User: The target is the myosin tail domain-containing protein from Trichostrongylus colubriformis.

Target sequence: MESRIKEAEAARDKAERAKVKAQQEAEDACREIMEITAALREVESKQRKFDQMFAEEKTSTVKAMADRDLAQQQARGNASFERSKRVEGPPISGYESQGYESL

Starting binder: MSEEKAAKELKKLLKFYSKKLSKGKLSREDRIEFKRRIRPIISSAFKRTYNRLERAREEVKKEGGEGSEEVIEVIEELMREMEEAFRKFKKLD

This is the structural model for those sequences.
């Protein structure tokens, strides 16, 4: 009888200690999860900025190469007018920028 | 690695590479190295925390007692949140 009472009290105390420890572990884990989550958000943010920077650099390089190639074509075939924009046909100048024309 | 040490190391890495990024000195190799250095820090912190929660849950399940189901439910919710966060992290690689 008394031996069983002591066993029941010990089991109850052990269960209570496990619960208290688990509550402490949950509180500690909540803080760690917040830290891990913040770190993941920061990594994600940096990754987006990295990707944006490299995408912008790649796009700028492709455009610069295309602009260079176009400029080389225009210089080879025609050197009249040094404008950044093409002149629209006849209504403005009466010939294809004079572009004339020629060959 | 302790929680505090892992957080300090991660902050140092983030600060270093953010500084290179803002100065326009970040190379493709720097981006690769950033990922390579950060991955083990985050994975280790995740595993350590997850294992601690798992052990605590199992001990409460084993011992039982009044209020044990509520504590288990809180732990299981935290474990689910960690699983989701880690799944997103693996997609970054």
């Amino acid at each position: 009888m008394e031996s069983r009472i002591k066993e029941a009290e010990a089991a109850r105390d052990k269960a209570e200690r496990a619960k208290v420890k688990a509550q402490q572990e949950a509180e500690d884990a909540c803080r760690e999860i917040m830290e891990i989550t913040a770190a993941l958000r920061e990594v994600e943010s940096k990754q987006r900025k990295f990707d944006q920077m490299f995408a912008e650099e790649k796009t700028s390089t492709v455009k610069a190469m295309a602009d260079r190639d176009l400029a080389q074509q225009q210089a080879r075939g025609n050197a009249s007018f040094e404008r950044s924009k093409r002149v629209e046909g006849p209504p403005i100048s009466g010939y294809e920028s004079q572009g004339y024309e020629s060959l | 690695m302790s929680e505090e040490k892992a957080a300090k190391e991660l902050k140092k890495l983030l600060k270093f590479y953010s500084k290179k990024l803002s100065k326009g000195k970040l190379s493709r190799e720097d981006r690769i190295e950033f990922k390579r250095r950060i991955r083990p820090i985050i994975s280790s912190a995740f595993k350590r925390t997850y294992n601690r929660l798992e052990r605590a849950r199992e001990e409460v399940k084993k011992e039982g007692g009044e209020g044990s189901e509520e504590v288990i439910e809180v732990i299981e919710e935290l474990m689910r949140e960690m699983e989701e966060a880690f799944r997103k992290f693996k997609k970054l690689d």

All structures and effects on binding here are computed rather than measured, so they may be mistaken.

What do the binder substitutions E3H in helix 1 and L78Y in helix 3 do?

Advisor: E3 lies against the target's similarly charged E32, and L78 contacts target A26 and I33. The pair is predicted to weaken binding, so the starting binder remains the reference. No reliable pose emerges. Tyrosine may be too bulky at 78, but there are no contacts to confirm this.

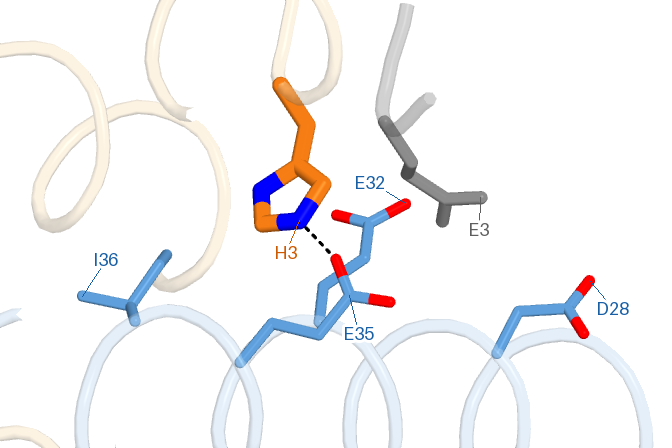
E3H is shown near target D28, E32, E35 and I36, with the old side chain gray, the new one orange and target residues blue. Dashes in these pictures mark polar contacts in a single prediction; the description keeps to bonds found in a majority of the models.

User: What about I42M in helix 2 with K88R in helix 3?

Advisor: I42 rests on target L40, while K88 has no lasting contact. This variant is predicted to improve binding and becomes the reference. M42 covers target A39 and L40, and R88 meets L40 and forms a salt bridge with target E44. Longer reach may help at either position.

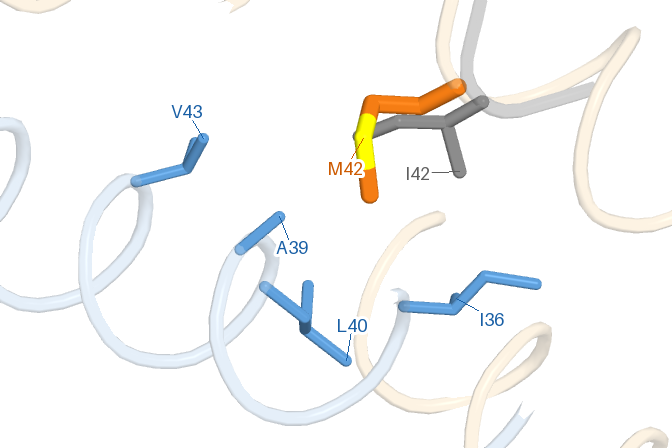
I42M is shown with target I36, A39, L40 and V43.

User: And A56R in helix 2 with V71S in helix 3?

Advisor: A56 sits against target A22 and E25, and V71 against target K19 and Q23. These substitutions are predicted to impair binding severely, and the reference stays. The binder cannot be placed with confidence. Arginine may crowd a tight spot, or serine may give up useful nonpolar contact.

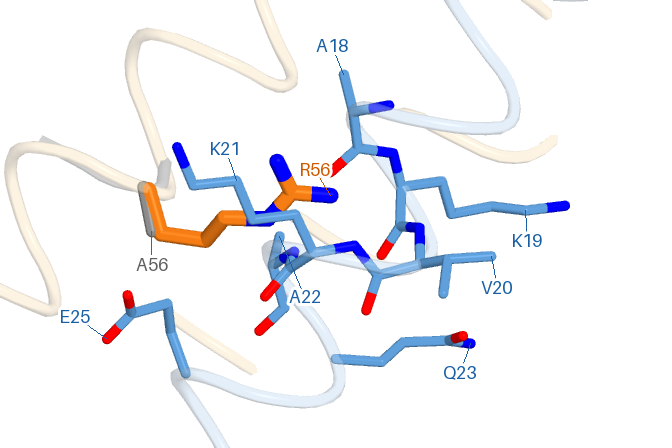
A56R is laid onto the reference pose beside target A18, K19, V20, K21, A22, Q23 and E25.

User: How do L21F in helix 1 and F46M in helix 2 fare?

Advisor: In the reference, L21 contacts target K49 and F46 contacts target I36. Together the substitutions are predicted to strengthen binding, and both carry forward. F21 spans target K49, F50 and M53, while M46 stays on I36. The ring's broader hydrophobic contact is a plausible cause, though M46 may contribute.

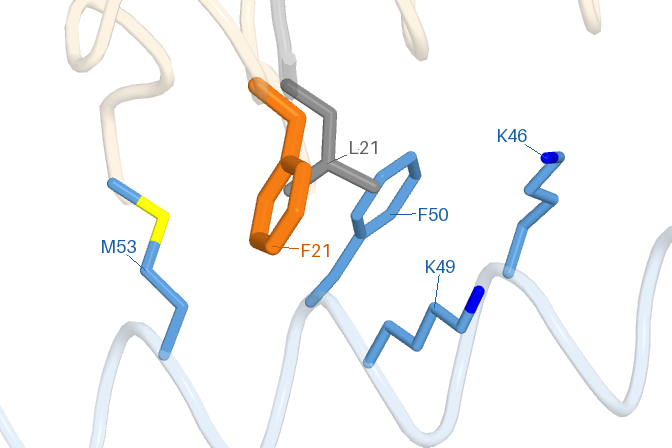
L21F appears with target K46, K49, F50 and M53.

User: What happens with V60G in helix 2 and D93H at the C-terminus?

Advisor: V60 only grazes target A18, K19 and A22, as D93 does target Q47. The variant is predicted to weaken binding greatly and is dropped. Neither new residue holds a contact, and binder A56, E63 and R88 lose their packing against target A22, A15 and L40, respectively. Glycine may destabilize helix 2, which could spread the effect to its neighbors.

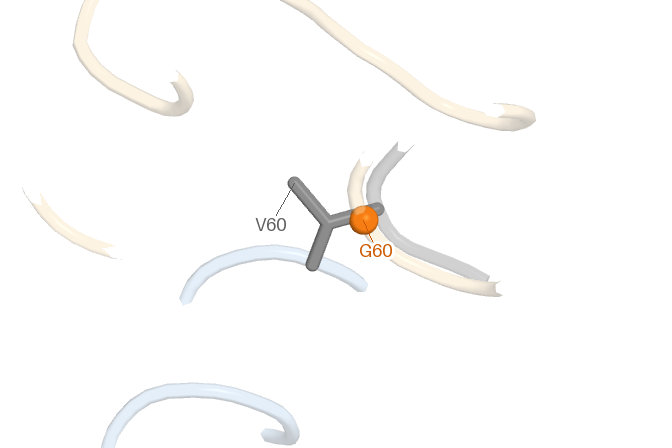
V60G is shown with the old binder laid onto the new pose and no target residue near enough to draw.

User: What of G65T, in the loop after helix 2, with R88L?

Advisor: G65 brushes target A15. R88 contacts target L40 and pairs with E44, despite the target's positive R41 nearby. This combination is predicted to impair binding sharply, leaving the reference unchanged. T65 settles against A15 and L88 keeps L40, but the salt bridge disappears, as does a backbone hydrogen bond from binder L92 to target Q47. Nonpolar contact alone may be insufficient at 88, though threonine could also strain the loop.

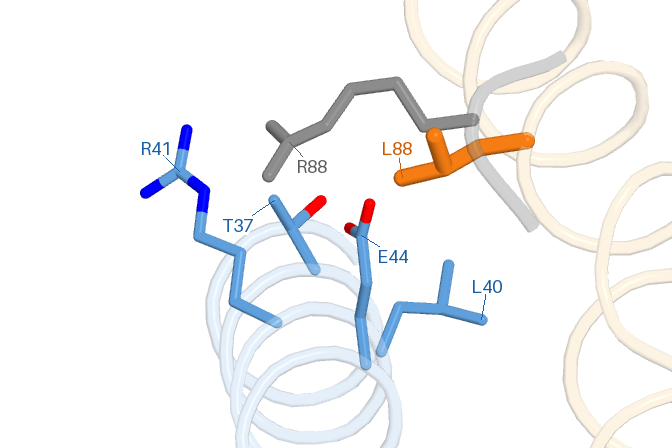
R88L is shown among target T37, L40, R41 and E44.

User: Suppose the substitutions are L26F, in the loop after helix 1, and L92Y, in the tail?

Advisor: L26 contacts target F50, while L92 contacts target E44 and hydrogen-bonds to Q47 through its backbone. The pair is predicted to weaken binding and is not kept. F26 stays on F50, Y92 trades its partners for target V43, and binder M42 gains target I36. The larger rings may add too little to repay the tail's lost contacts.

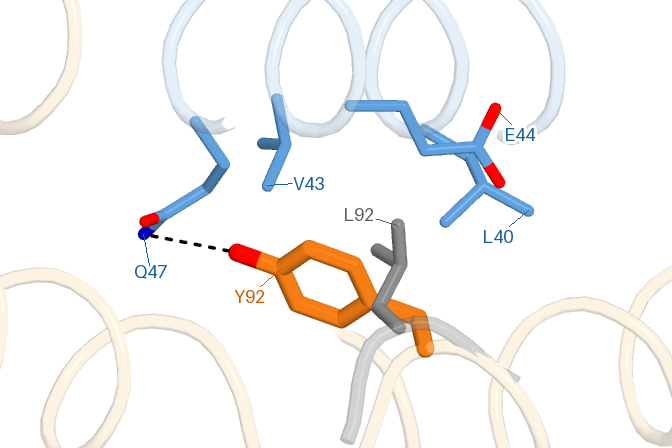
L92Y appears beside target L40, V43, E44 and Q47.

User: What do A7L in helix 1 and R31Y in helix 2 do?

Advisor: A7 scarcely reaches target E35, and R31 forms a salt bridge with target D51. The variant is predicted to improve binding and takes over as the reference. L7 lies against target E32, E35 and I36, Y31 covers target Q47, F50 and F54, and binder K11 gains a salt bridge to E35. The added packing probably outweighs losing the D51 bridge and binder L92's backbone hydrogen bond.

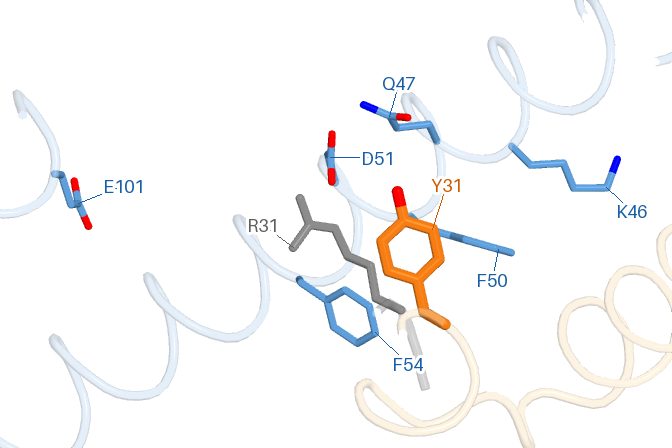
R31Y is shown with target K46, Q47, F50, D51, F54 and E101.

User: And A56V together with L92K?

Advisor: A56 faces target A22 and E25, and L92 now contacts target V43, E44 and Q47. These substitutions are predicted to impair binding greatly, so neither is retained. No dependable pose is found. As with arginine, valine may need more room than position 56 offers, but both come paired with another substitution, and lysine could disrupt the tail's packing.

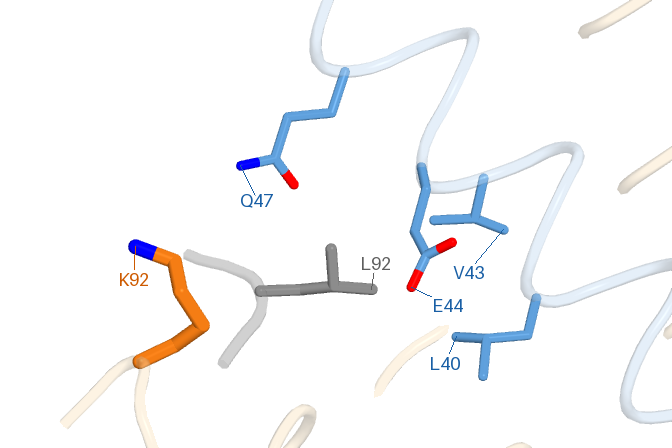
L92K is laid onto the reference pose near target L40, V43, E44 and Q47.

User: How does Y31H with G65Y compare?

Advisor: Y31 covers target Q47, F50 and F54, while G65 skims target A15. The variant is predicted to weaken binding, and the reference stands. H31 keeps Q47 and F50 but misses F54. Although Y65 reaches target A15, A18 and K19, binder R52 loses its salt bridge to target E25, among other shifts. The smaller ring at 31 or the loss of a flexible loop glycine could be responsible.

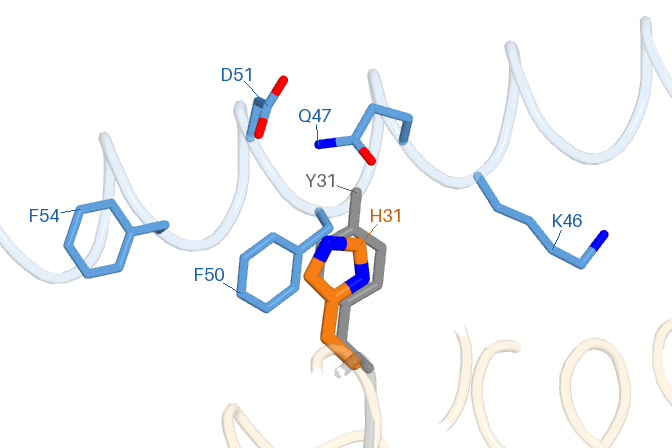
Y31H appears with target K46, Q47, F50, D51 and F54.

User: What about E3V with the loop substitution G64M?

Advisor: E3 sits near the negative charge of target E32, and G64 lightly touches target A15. This pair is predicted to strengthen binding, giving a new reference. V3 nestles against target E32 and I36, whereas M64 still only brushes A15. Elsewhere, binder L26 gains target M53 and binder K11 loses its salt bridge. Replacing repulsion with packing is a likely explanation, although the two substitutions are not separated.

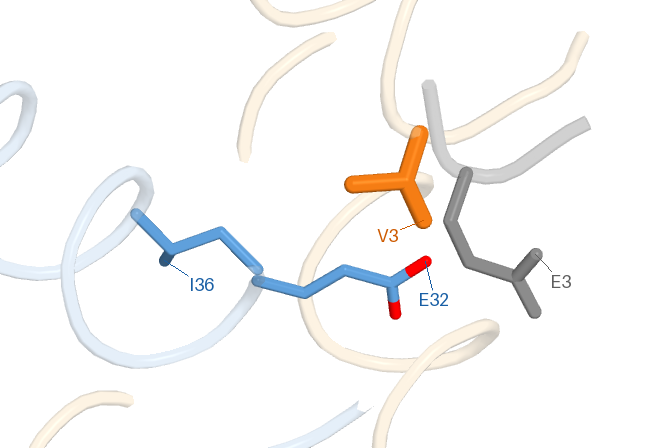
E3V is shown beside target E32 and I36.

User: What follows from M64V with I75V in helix 3?

Advisor: Both old residues make marginal contact, M64 with target A15 and I75 with target A22 and A26. The variant is predicted to impair binding severely and is set aside. V64 grazes target K19, V75 has no stable contact, and binder E66 loses its backbone hydrogen bond to K19. Branched valine may reshape the loop, but these small changes do not fully explain so large an effect.

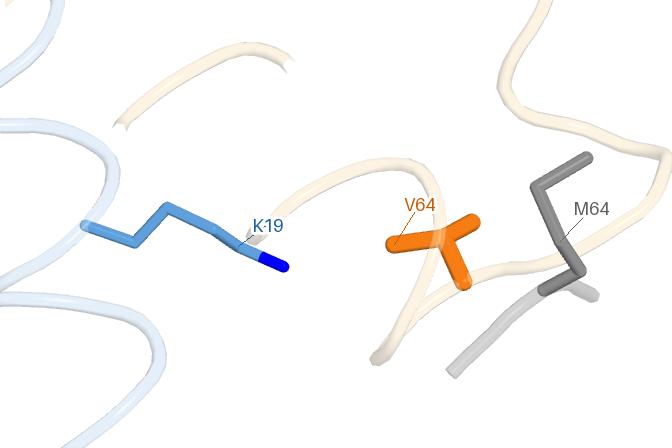
M64V is shown near target K19, with the old binder laid onto the new pose.

User: And L26T with R52M in helix 2?

Advisor: L26 contacts target F50, M53 and F54, while R52 forms salt bridges with target E25, D28 and E32. The substitutions are predicted to weaken binding greatly, so the reference holds. The binder adopts a different pose, with T26 hardly reaching F50 and M52 resting on target E25 and A26. Losing hydrophobic coverage at one site and charge pairing at the other could both matter.

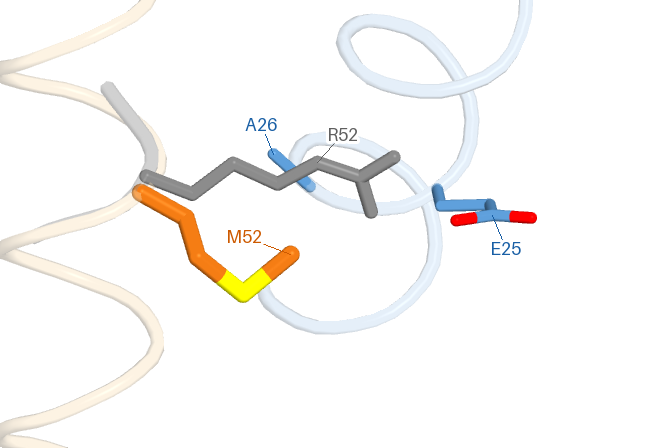
R52M appears with target E25 and A26, the old binder laid onto the new pose.

User: What does L26K do alongside V71S?

Advisor: L26 covers target F50, M53 and F54, and V71 contacts target K19, A22 and Q23. This variant is predicted to impair binding sharply and is discarded. The pose changes, leaving K26 without a consistent partner and S71 just brushing Q23. Both sites seem to prefer nonpolar side chains, although neither is changed alone.

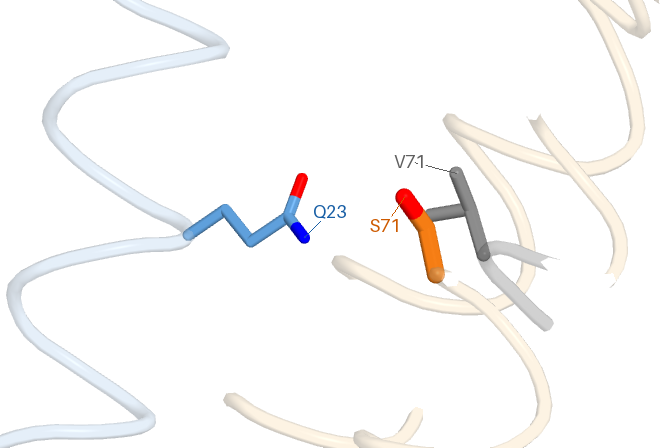
V71S is shown near target Q23, with the old binder laid onto the new pose.

User: How about F34L in helix 2 and E63R in the loop that follows?

Advisor: F34 lies on target F50. E63 contacts target K14 and A18, forming a salt bridge with the lysine. The pair is predicted to weaken binding and is not carried forward. L34 retains F50, but R63 puts a positive charge beside K14, and binder E66 loses its hydrogen bond to target K19. Turning attraction into repulsion probably contributes.

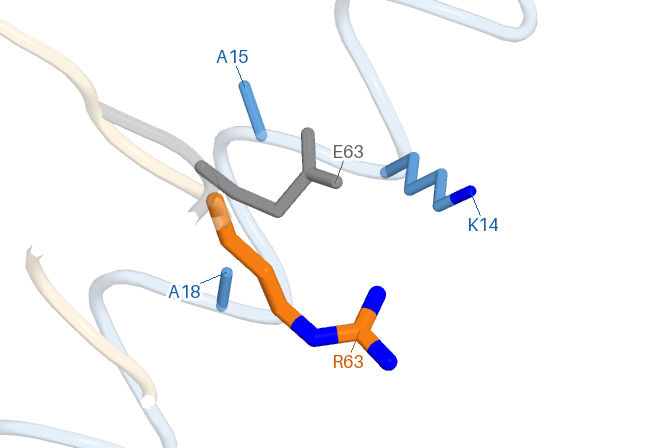
E63R is shown with target K14, A15 and A18.

User: What happens with L10M in helix 1 and D93E?

Advisor: L10 only skims target A39, and D93 has no persistent contact. The variant is predicted to leave binding essentially unchanged, so the reference stays. M10 still skims A39, and E93 just reaches target Q47. Conservative substitutions at the edge of the interface presumably alter little.

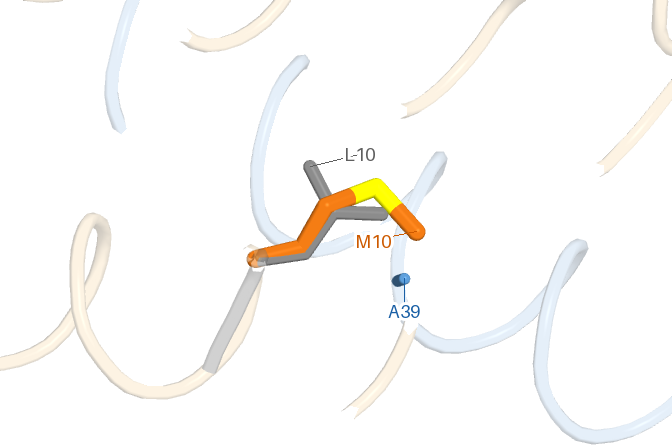
L10M appears beside target A39.

User: And T49V with R52N, both in helix 2?

Advisor: T49 contacts target A29 and I33 and hydrogen-bonds to E32, while R52 pairs with target E25, D28 and E32. These substitutions are predicted to impair binding severely, and neither is kept. No trustworthy pose emerges, so the explanation rests on chemistry: valine lacks threonine's hydroxyl and asparagine lacks arginine's charge and reach, which may leave the acidic patch poorly matched.

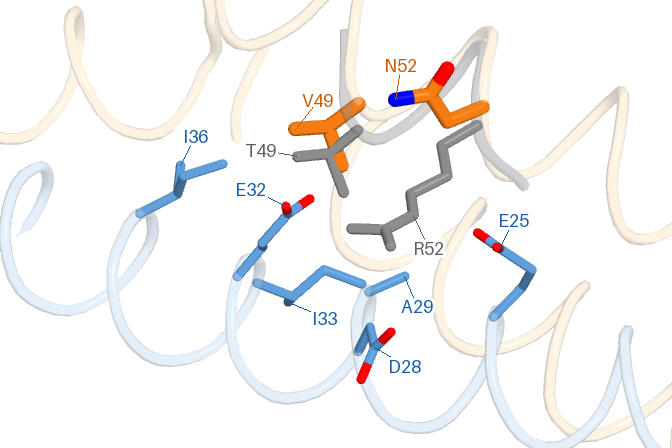
T49V and R52N are laid onto the reference pose near target E25, D28, A29, E32, I33 and I36.

User: Which design is best overall, and what does this target want from a binder?

Advisor: The best design is the current reference: MSVEKALKELKKLLKFYSKKFSKGKLSREDYIEFKRRIRPIMSSAMKRTYNRLERAREEVKKEMGEGSEEVIEVIEELMREMEEAFRRFKKLD

It carries E3V, A7L, L21F, R31Y, I42M, F46M, G64M and K88R. Together these are predicted to strengthen binding greatly over the start, with a confidently modelled interface.

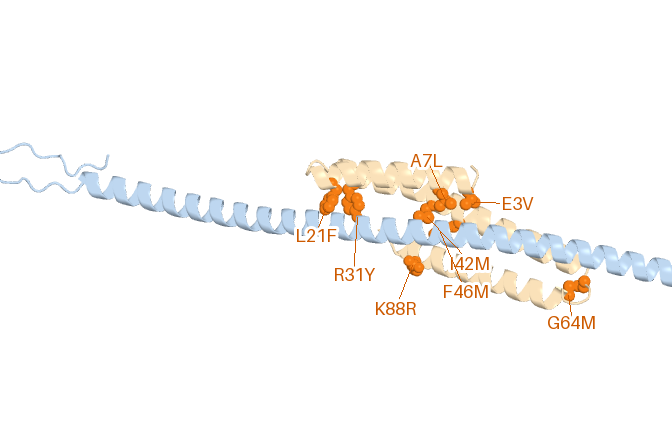
The final complex shows the target in pale blue and the binder in pale orange, with side chains that differ from the start as orange spheres.

Because the substitutions come in pairs, preferences at single positions are inferences. The predictions favor broad hydrophobic coverage of target F50, M53 and F54, using aromatic rings at binder 21, 31 and 34 and leucine at 26. Along the rest of the target helix they favor nonpolar side chains: binder V3, L7 and M46 around target I36, binder M42 on target A39 and L40, and binder V71, L78 and L92 at their respective sites.

They also favor complementary polar groups, with binder R52 facing target E25, D28 and E32, binder T49 hydrogen-bonding to target E32, binder E63 paired with target K14, and binder R88 with target E44.

On the binder, the predictions argue against enlarging A56, putting glycine at helical position 60, replacing loop G65, making 26 or 71 polar, and removing or reversing the charges at 52, 63 and 88. Even lightly touching positions such as 64 and 75 call for care, since changing them together is predicted to weaken binding greatly.